# Nanobody recognition of a DUF4258 domain-containing protein

The surface this nanobody covers on its target, a DUF4258 domain-containing protein, spans a largely hydrophobic sheet, an acidic patch at its edge and a positively charged helical stretch. All structures and binding outcomes here are predicted by computation; none has been measured.

Target sequence: MAVLKKIHEFGKRNRIEFTHHARLRMYKRGISAEDIRECLLKGRIVESHPNDRPYPSYLLFLEDKYLYTVCAVAETKIYIITAYYP

Starting nanobody: QVQLVESGGGLVQAGDSLRVSCAGSGFSIRWYVLGWFRQAPGKEREFVASITSDGSTEYADSVRGRFTISRDNAESMMYLQMNSLKPEDTAVYYCAALDLGETGPDDPGNYDYWGQGTQVTVSS

This is the structural model for those sequences.
Amino acid sequence: MAVLKKIHEFGKRNRIEFTHHARLRMYKRGISAEDIRECLLKGRIVESHPNDRPYPSYLLFLEDKYLYTVCAVAETKIYIITAYYP
Amino acid sequence: QVQLVESGGGLVQAGDSLRVSCAGSGFSIRWYVLGWFRQAPGKEREFVASITSDGSTEYADSVRGRFTISRDNAESMMYLQMNSLKPEDTAVYYCAALDLGETGPDDPGNYDYWGQGTQVTVSS
Repeated sequence: MAVLKKIHEFGKRNRIEFTHHARLRMYKRGISAEDIRECLLKGRIVESHPNDRPYPSYLLFLEDKYLYTVCAVAETKIYIITAYYP
Repeated sequence: QVQLVESGGGLVQAGDSLRVSCAGSGFSIRWYVLGWFRQAPGKEREFVASITSDGSTEYADSVRGRFTISRDNAESMMYLQMNSLKPEDTAVYYCAALDLGETGPDDPGNYDYWGQGTQVTVSS
């Protein structure tokens, strides 16, 4: 609940950071940064690990595009760890 | 990004046991298949063992029954317990992390992140 609002806020404000490897895998898989942002804004949480360190981590699913996004939610931004299709 | 650091290598006698460890930092290791690889002087890096995020394991035939891979996602650690060590197990041992969207955990070319390695030497 509260974390989903935070994820939406980071998506809206474009407070999103991609790791180098996430960008390479996204390119290879045909996933754009806009696809990721849409997943943050419209996706549902399908796996929650609020006690993960250093940051809580989540698996999101965007049904429209059958897109999974793995993210880590920090204080001021969201890190995209990876994204993939089923 | 994930950083991986191996530890626990050393010099042991044939027949001994040794446990090497891999510490992950940066992001949660739970989102990766984790693997151990090894490289002896003059040889190519070879697959030793892998473990999925939910605990399923795979082993190279040369180590099956002697080595056990395990992981502790909460402590951000992966381990390789090596029993009944032989001189041919002498190598630098590397831990590595494979993206969830990939297959082929026995192929070192598929792994995104690598540690610096820890030396294991088994004397006869």

Residues are numbered sequentially along each chain, without an antibody numbering scheme. Initially, the binder's CDR1 rests Phe27 and Trp31 on the sheet, while Ser28 and Arg30 engage target Asp52. In CDR3, Asp99, Glu102 and Asp112 face target Arg25 and Arg29. All mutations are in the binder, and each trial builds on the current lead, the best design so far.

## Trial 1: Phe27Tyr and Ser28Ile

Relative to the starting design, Phe27Tyr with Ser28Ile is predicted to disfavor complex formation. Tyr27 hydrogen-bonds to the backbone of target Tyr55 but gives up Phe27's packing against target Thr19 and Tyr79. Ile28, lacking a hydroxyl, loses serine's hydrogen bond to target Asp52. The new bond apparently does not repay these losses, and the starting design stays.

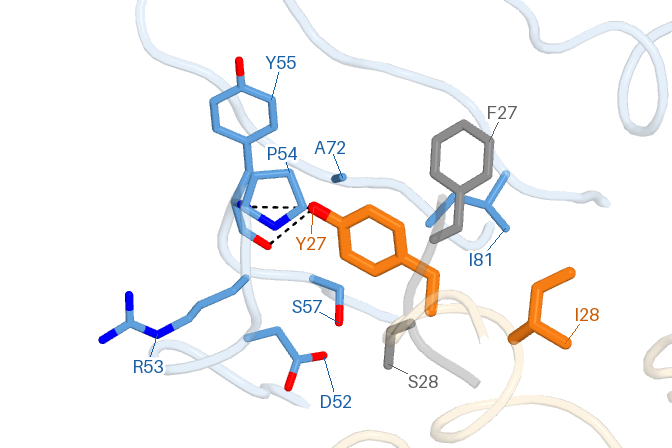
Phe27Tyr and Ser28Ile near target Asp52 and Tyr55, with the old binder laid onto the new pose (old side chains gray, new ones orange, target residues blue). Only one of the repeated predictions is pictured each time, with dashes for its possible hydrogen bonds; a bond that most other predictions lack is treated as absent in the text.

## Trial 2: Tyr32Phe and Ser53Arg

The binder bearing Tyr32Phe and Ser53Arg outperforms the current lead in the predictions. In CDR1, Phe32 packs against target Ile81, which tyrosine only grazed. In CDR2, Arg53 forms a salt bridge with target Glu47, where serine had no lasting contact. Either the hydrophobic match or the charge pair could be responsible, and both mutations are carried forward.

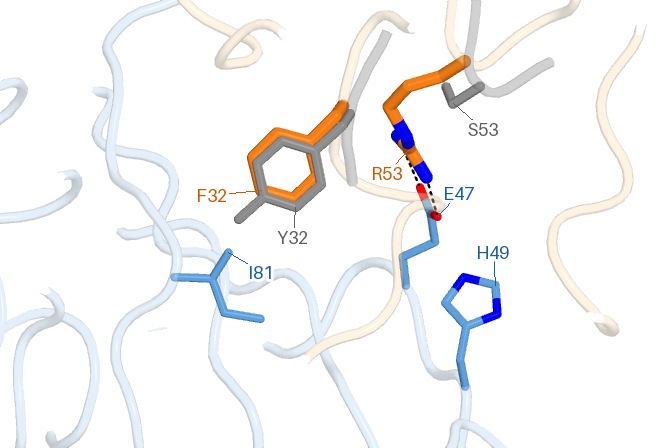
Tyr32Phe and Ser53Arg with target Glu47, His49 and Ile81.

## Trial 3: Phe27Arg and Tyr113Arg

With Phe27Arg and Tyr113Arg, modelled binding deteriorates sharply. Arg27 keeps target Tyr79 and Ile81 but loses Thr19, Tyr55 and Ala72. In CDR3, Arg113 retains tyrosine's packing on target His21 and adds a hydrogen bond. Placing a charge in the largely nonpolar site of Phe27 seems the likelier liability. Neither mutation is kept.

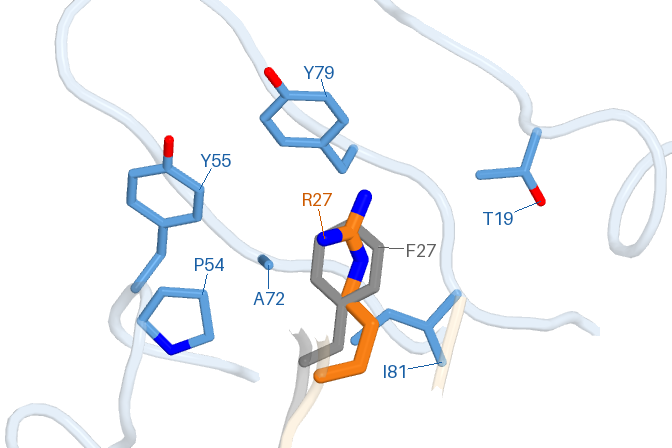
Phe27Arg among target Thr19, Tyr55, Ala72, Tyr79 and Ile81.

## Trial 4: Gly26Val and Asp99Pro

After Gly26Val and Asp99Pro, predicted affinity is diminished. Val26 in CDR1, like glycine, merely brushes target Pro54. Proline cannot reproduce Asp99's salt bridge to target Arg29 or its hydrogen bond to Thr82, which plausibly explains the decline. The current lead stands.

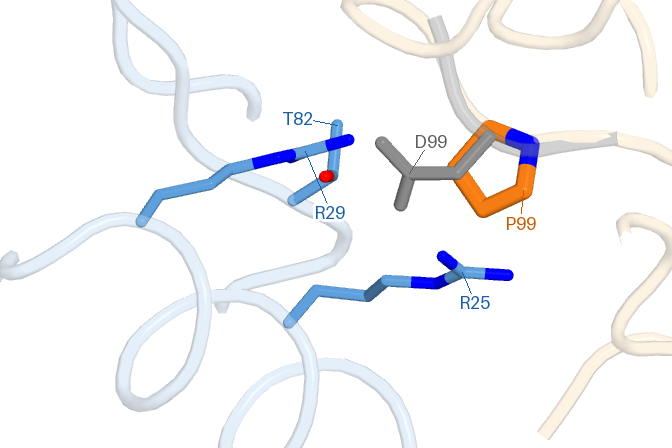
Asp99Pro beside target Arg25, Arg29 and Thr82.

## Trial 5: Phe27Leu and Arg53Ala

For binding to the target, Phe27Leu with Arg53Ala is predicted to be strongly detrimental. Leu27 retains only target Ile81 from the phenylalanine site, suggesting that hydrophobicity without a broad ring is insufficient. Ala53 also forfeits the salt bridge to target Glu47, so the two costs cannot be separated. Both mutations are dropped.

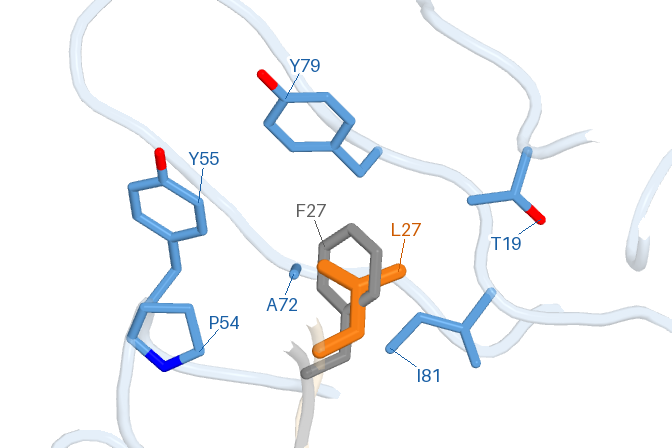
Phe27Leu with target Thr19, Tyr55, Ala72, Tyr79 and Ile81.

## Trial 6: Trp31Phe and Glu102His

Computed affinity following Trp31Phe and Glu102His turns out much lower. Trp31 spreads across target Glu47, His49, Ser57, Tyr58, Leu59 and Val70 and hydrogen-bonds to Ser57. The smaller Phe31, with no ring NH, only packs against Ser57 and Val70. His102 hydrogen-bonds to target Arg25 but loses glutamate's salt bridges to Arg25 and Arg29. The current lead is unchanged.

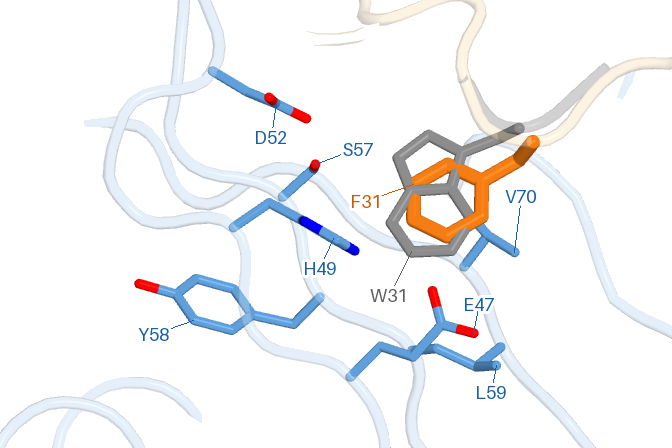
Trp31Phe with target Glu47, His49, Ser57, Leu59 and Val70.

## Trial 7: Arg30Asn and Tyr113Thr

Relative to the current lead, Arg30Asn with Tyr113Thr seems to disfavor the modelled complex. Asn30 replaces arginine's salt bridge to target Asp52 with a hydrogen bond and leaves His49. The short Thr113 scarcely reaches target His21, where tyrosine packed. Either change could account for the result, and neither is retained.

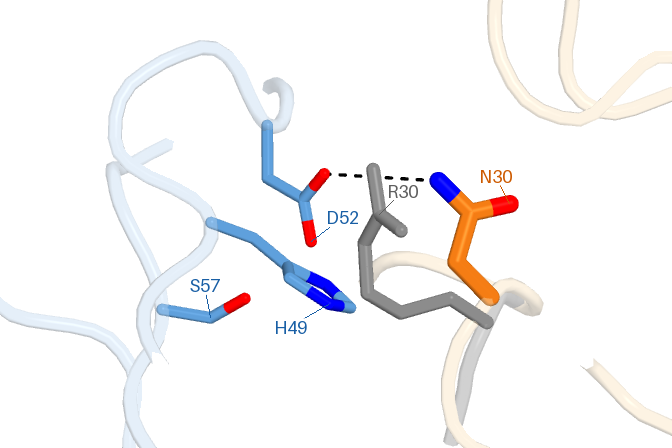
Arg30Asn near target His49, Asp52 and Ser57.

## Trial 8: Phe32Ala and Arg53Tyr

The binder bearing Phe32Ala and Arg53Tyr is predicted to fall far short of the current lead. Ala32 loses the ring's contact with target Ile81. Tyr53 packs against target Glu47 and hydrogen-bonds to it, but offers no countercharge. Binder Ser28 also releases target Asp52, so the disturbance extends beyond the mutated sites. The pair is discarded.

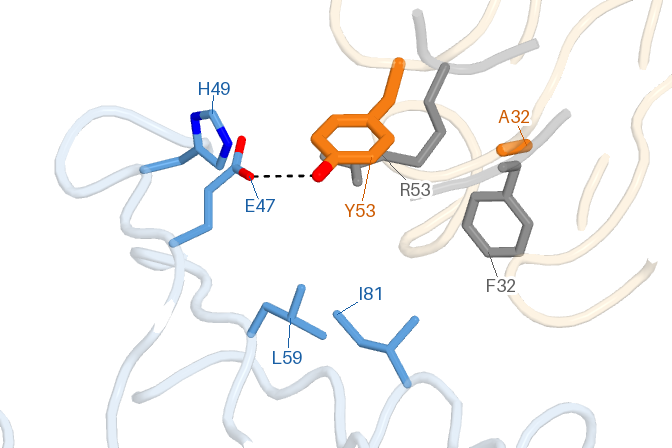
Arg53Tyr and Phe32Ala with target Glu47, His49, Leu59 and Ile81.

## Trial 9: Arg53Asp and Asp112Asn

With Arg53Asp and Asp112Asn, predicted binding deteriorates markedly. Asp53 loses the salt bridge to target Glu47, which would be expected to repel it. Asn112 exchanges aspartate's salt bridge to target Arg25 for a hydrogen bond, and no longer hydrogen-bonds to His21. Charge complementarity appears to suffer at both sites, and the current lead stays.

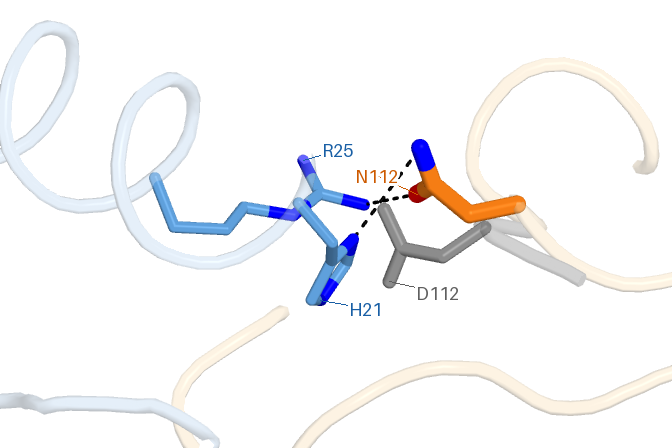
Asp112Asn beside target His21 and Arg25.

## Trial 10: Asp99Asn and Tyr113His

After Asp99Asn and Tyr113His, modelled affinity is reduced. His113 packs against target His21, as tyrosine did. Asn99 still touches target Arg25 but loses the Arg29 salt bridge and the Thr82 hydrogen bond. Because asparagine nearly matches aspartate in shape, this points to the charge as important. Neither mutation is adopted.

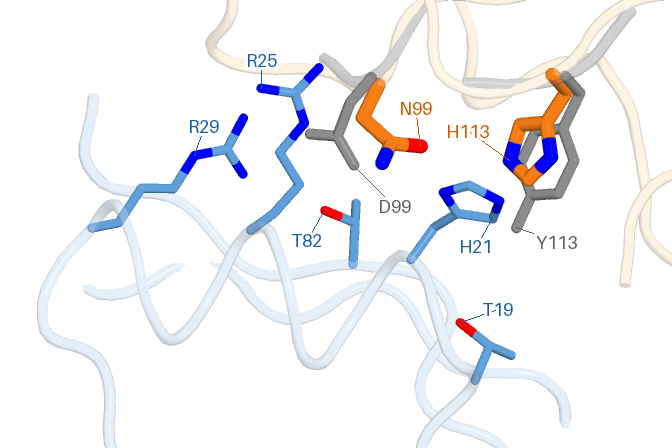
Asp99Asn and Tyr113His with target His21, Arg25, Arg29 and Thr82.

## Trial 11: Gly26Phe and Arg53Lys

For binding, Gly26Phe with Arg53Lys is computed to be detrimental. Phe26 only skims the target's Arg53 and Pro54, while binder Lys53 preserves the salt bridge to target Glu47. The contacts do not explain the decline, though glycine's backbone freedom or arginine's broader charged group may matter. The current lead holds.

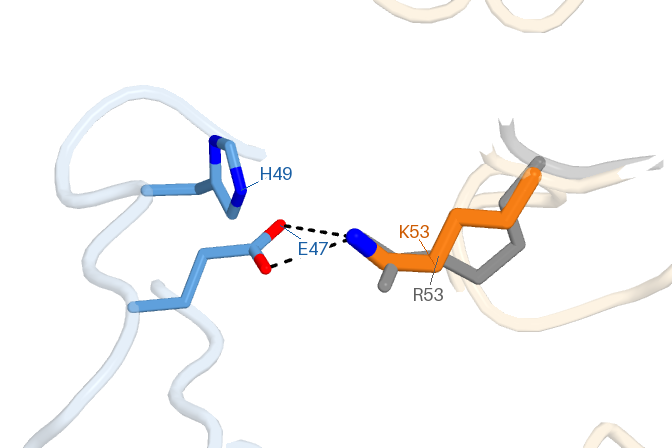
Arg53Lys near target Glu47 and His49.

## Trial 12: Leu100Pro and Pro105Tyr

Predicted affinity following Leu100Pro and Pro105Tyr turns out higher. Pro100 keeps leucine's packing against target Tyr84 and adds Thr82, and its ring may also stiffen CDR3. Position 105 makes no persistent target contact with either residue, so any contribution from it is probably indirect. Binder Phe32 now also meets target His21. Both mutations enter the current lead.

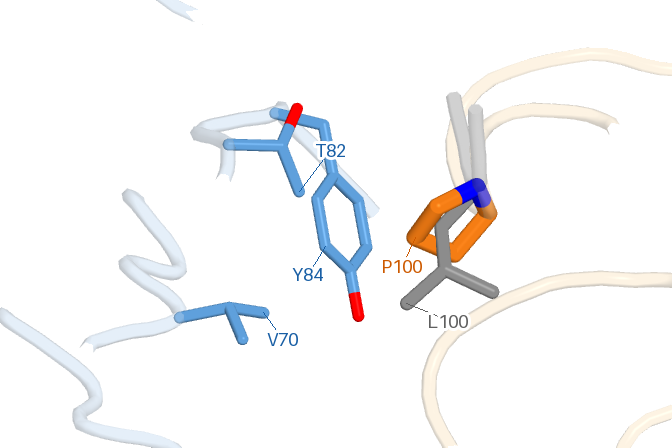
Leu100Pro with target Val70, Thr82 and Tyr84.

## Trial 13: Ser28Gly and Arg30Thr

Relative to the current lead, Ser28Gly with Arg30Thr is predicted to favor complex formation. Both positions surrender their polar bonds to target Asp52, and position 30 leaves His49. Binder Arg53 moves from target Glu47 to hydrogen-bond with His49, and in this design it pairs with Asp52. Binder Phe27 gains target Pro54, while it and Phe32 lose Ile81. Smaller CDR1 side chains may let Arg53 take over Arg30's role, although the contacts alone do not explain a net gain. Both mutations are kept.

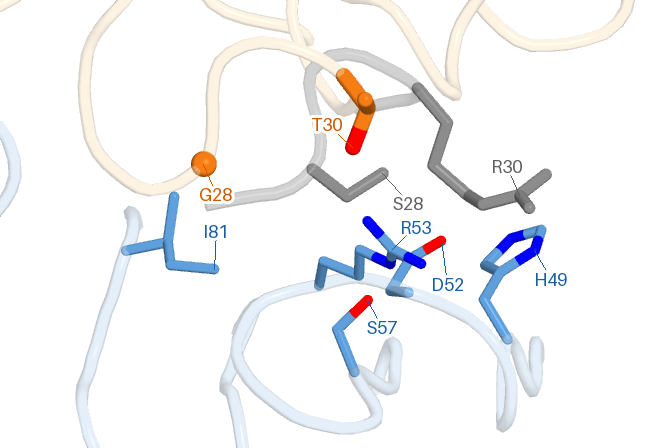
Arg30Thr and Ser28Gly near target His49, Asp52 and Ile81.

## Trial 14: Pro100Leu and Asn110Ser

The binder bearing Pro100Leu and Asn110Ser greatly underperforms the current lead in the predictions. Leu100 keeps target Tyr84 and gains a backbone hydrogen bond to Arg29, but loses Thr82. Ser110 in CDR3 loses asparagine's faint contact with target Arg25. Binder Arg53 also returns from target His49 and Asp52 to Glu47. The result is consistent with a preference for Pro100, without isolating it, and the pair is rejected.

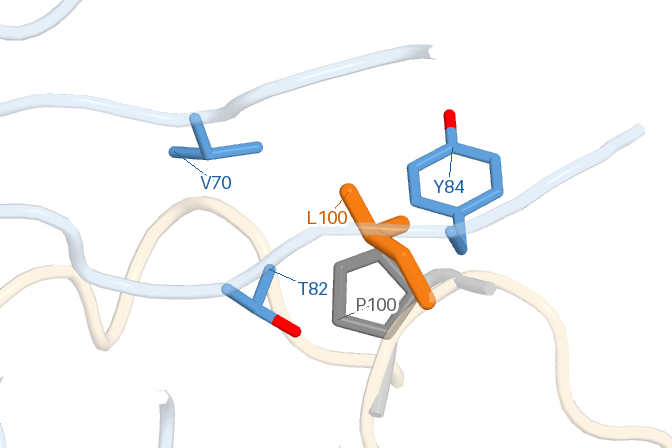
Pro100Leu beside target Val70, Thr82 and Tyr84.

## Trial 15: Gly28Ser and Gly101Arg

With Gly28Ser and Gly101Arg, computed binding deteriorates steeply. Ser28 regains its hydrogen bond to target Asp52. In CDR3, where glycine lightly touched target Arg29 and Tyr84, Arg101 packs against Tyr84 and Pro86 and hydrogen-bonds to the backbone of Tyr85 and Pro86. Binder Arg53, however, leaves target His49. Loop strain or added positive charge near target Arg29 may outweigh the new contacts. Both glycines remain in the current lead.

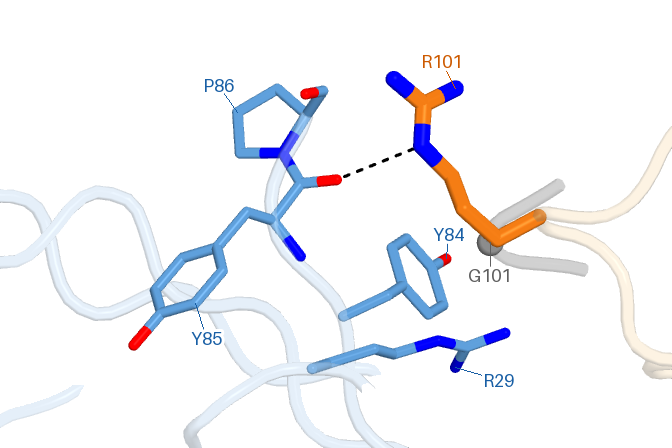
Gly101Arg with target Arg29, Tyr84, Tyr85 and Pro86.

## Trial 16: Trp31Thr and Tyr113Lys

After Trp31Thr and Tyr113Lys, predicted affinity is greatly diminished. Thr31 retains only target Val70 from tryptophan's broad footprint. Lys113 loses the packing and hydrogen bond that tyrosine makes with target His21 in the current lead. The loss of aromatic surface at both sites is a likely cause, and neither mutation is kept.

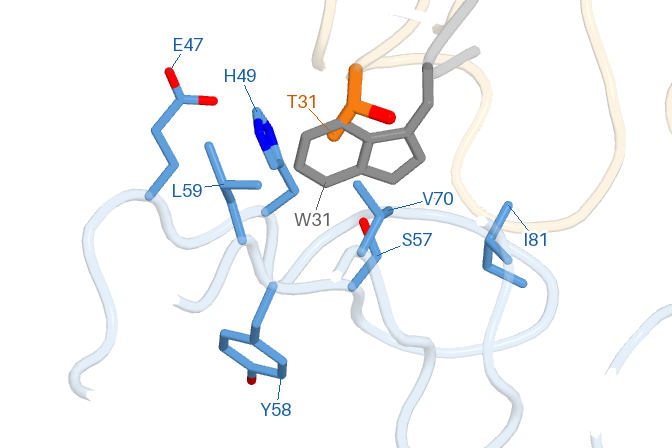
Trp31Thr with target Glu47, His49, Ser57, Leu59 and Val70.

## Trial 17: Asp99Tyr and Asp112Phe

For binding, Asp99Tyr with Asp112Phe is predicted to be highly detrimental. Tyr99 packs against target His21 and Thr82 but loses aspartate's hydrogen bonds to them and its salt bridge to Arg29. Phe112 gives up the salt bridge to target Arg25 and hardly touches His21. Rings appear to be poor substitutes for carboxylates on this basic surface. The current lead stands.

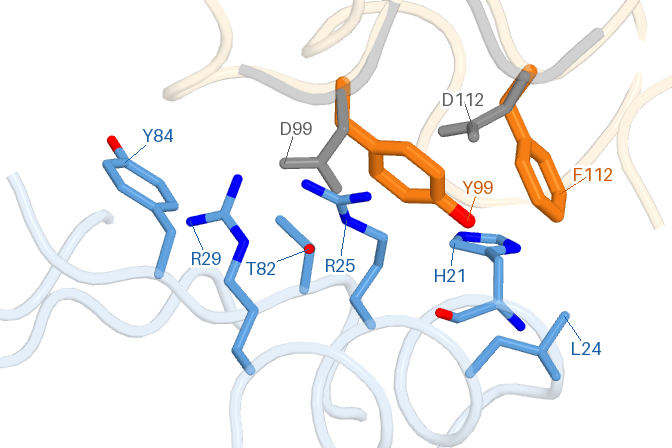
Asp99Tyr and Asp112Phe with target His21, Arg25, Arg29 and Thr82.

## What the target wants from a binder

The best design is that of trial 13, carrying Ser28Gly, Arg30Thr, Tyr32Phe, Ser53Arg, Leu100Pro and Pro105Tyr. It is predicted to bind far better than the starting nanobody, with a confidently modelled interface.

Final nanobody: QVQLVESGGGLVQAGDSLRVSCAGSGFGITWFVLGWFRQAPGKEREFVASITRDGSTEYADSVRGRFTISRDNAESMMYLQMNSLKPEDTAVYYCAALDPGETGYDDPGNYDYWGQGTQVTVSS

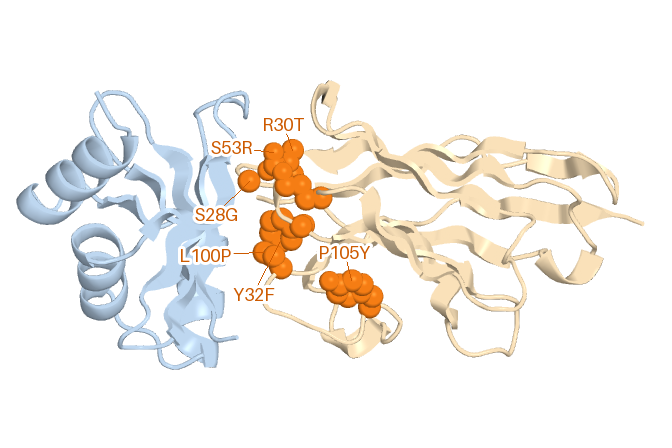
The final complex, with the target pale blue, the binder pale orange and side chains that differ from the start as orange spheres.

Since mutations came in pairs, individual preferences remain inferences. On the sheet and adjoining loops, the predictions favor two aromatic anchors: binder Phe27 against target Thr19, Pro54, Tyr55, Ala72 and Tyr79, and binder Trp31 across the strands around target Ser57. At the acidic edge they favor binder Arg53, reaching target His49 and Asp52, with small residues at binder positions 28 and 30.

Toward the helical stretch, they favor carboxylates at binder positions 99, 102 and 112 to meet target Arg25 and Arg29, and the rings of binder Phe32 and Tyr113 against target His21. Compact Pro100 suits target Thr82 and Tyr84.

The predictions argue against shrinking the aromatic anchors, removing the CDR3 negative charges, replacing binder Arg53, or enlarging binder Gly26 and Gly101. Added contacts alone are no assurance of better predicted binding.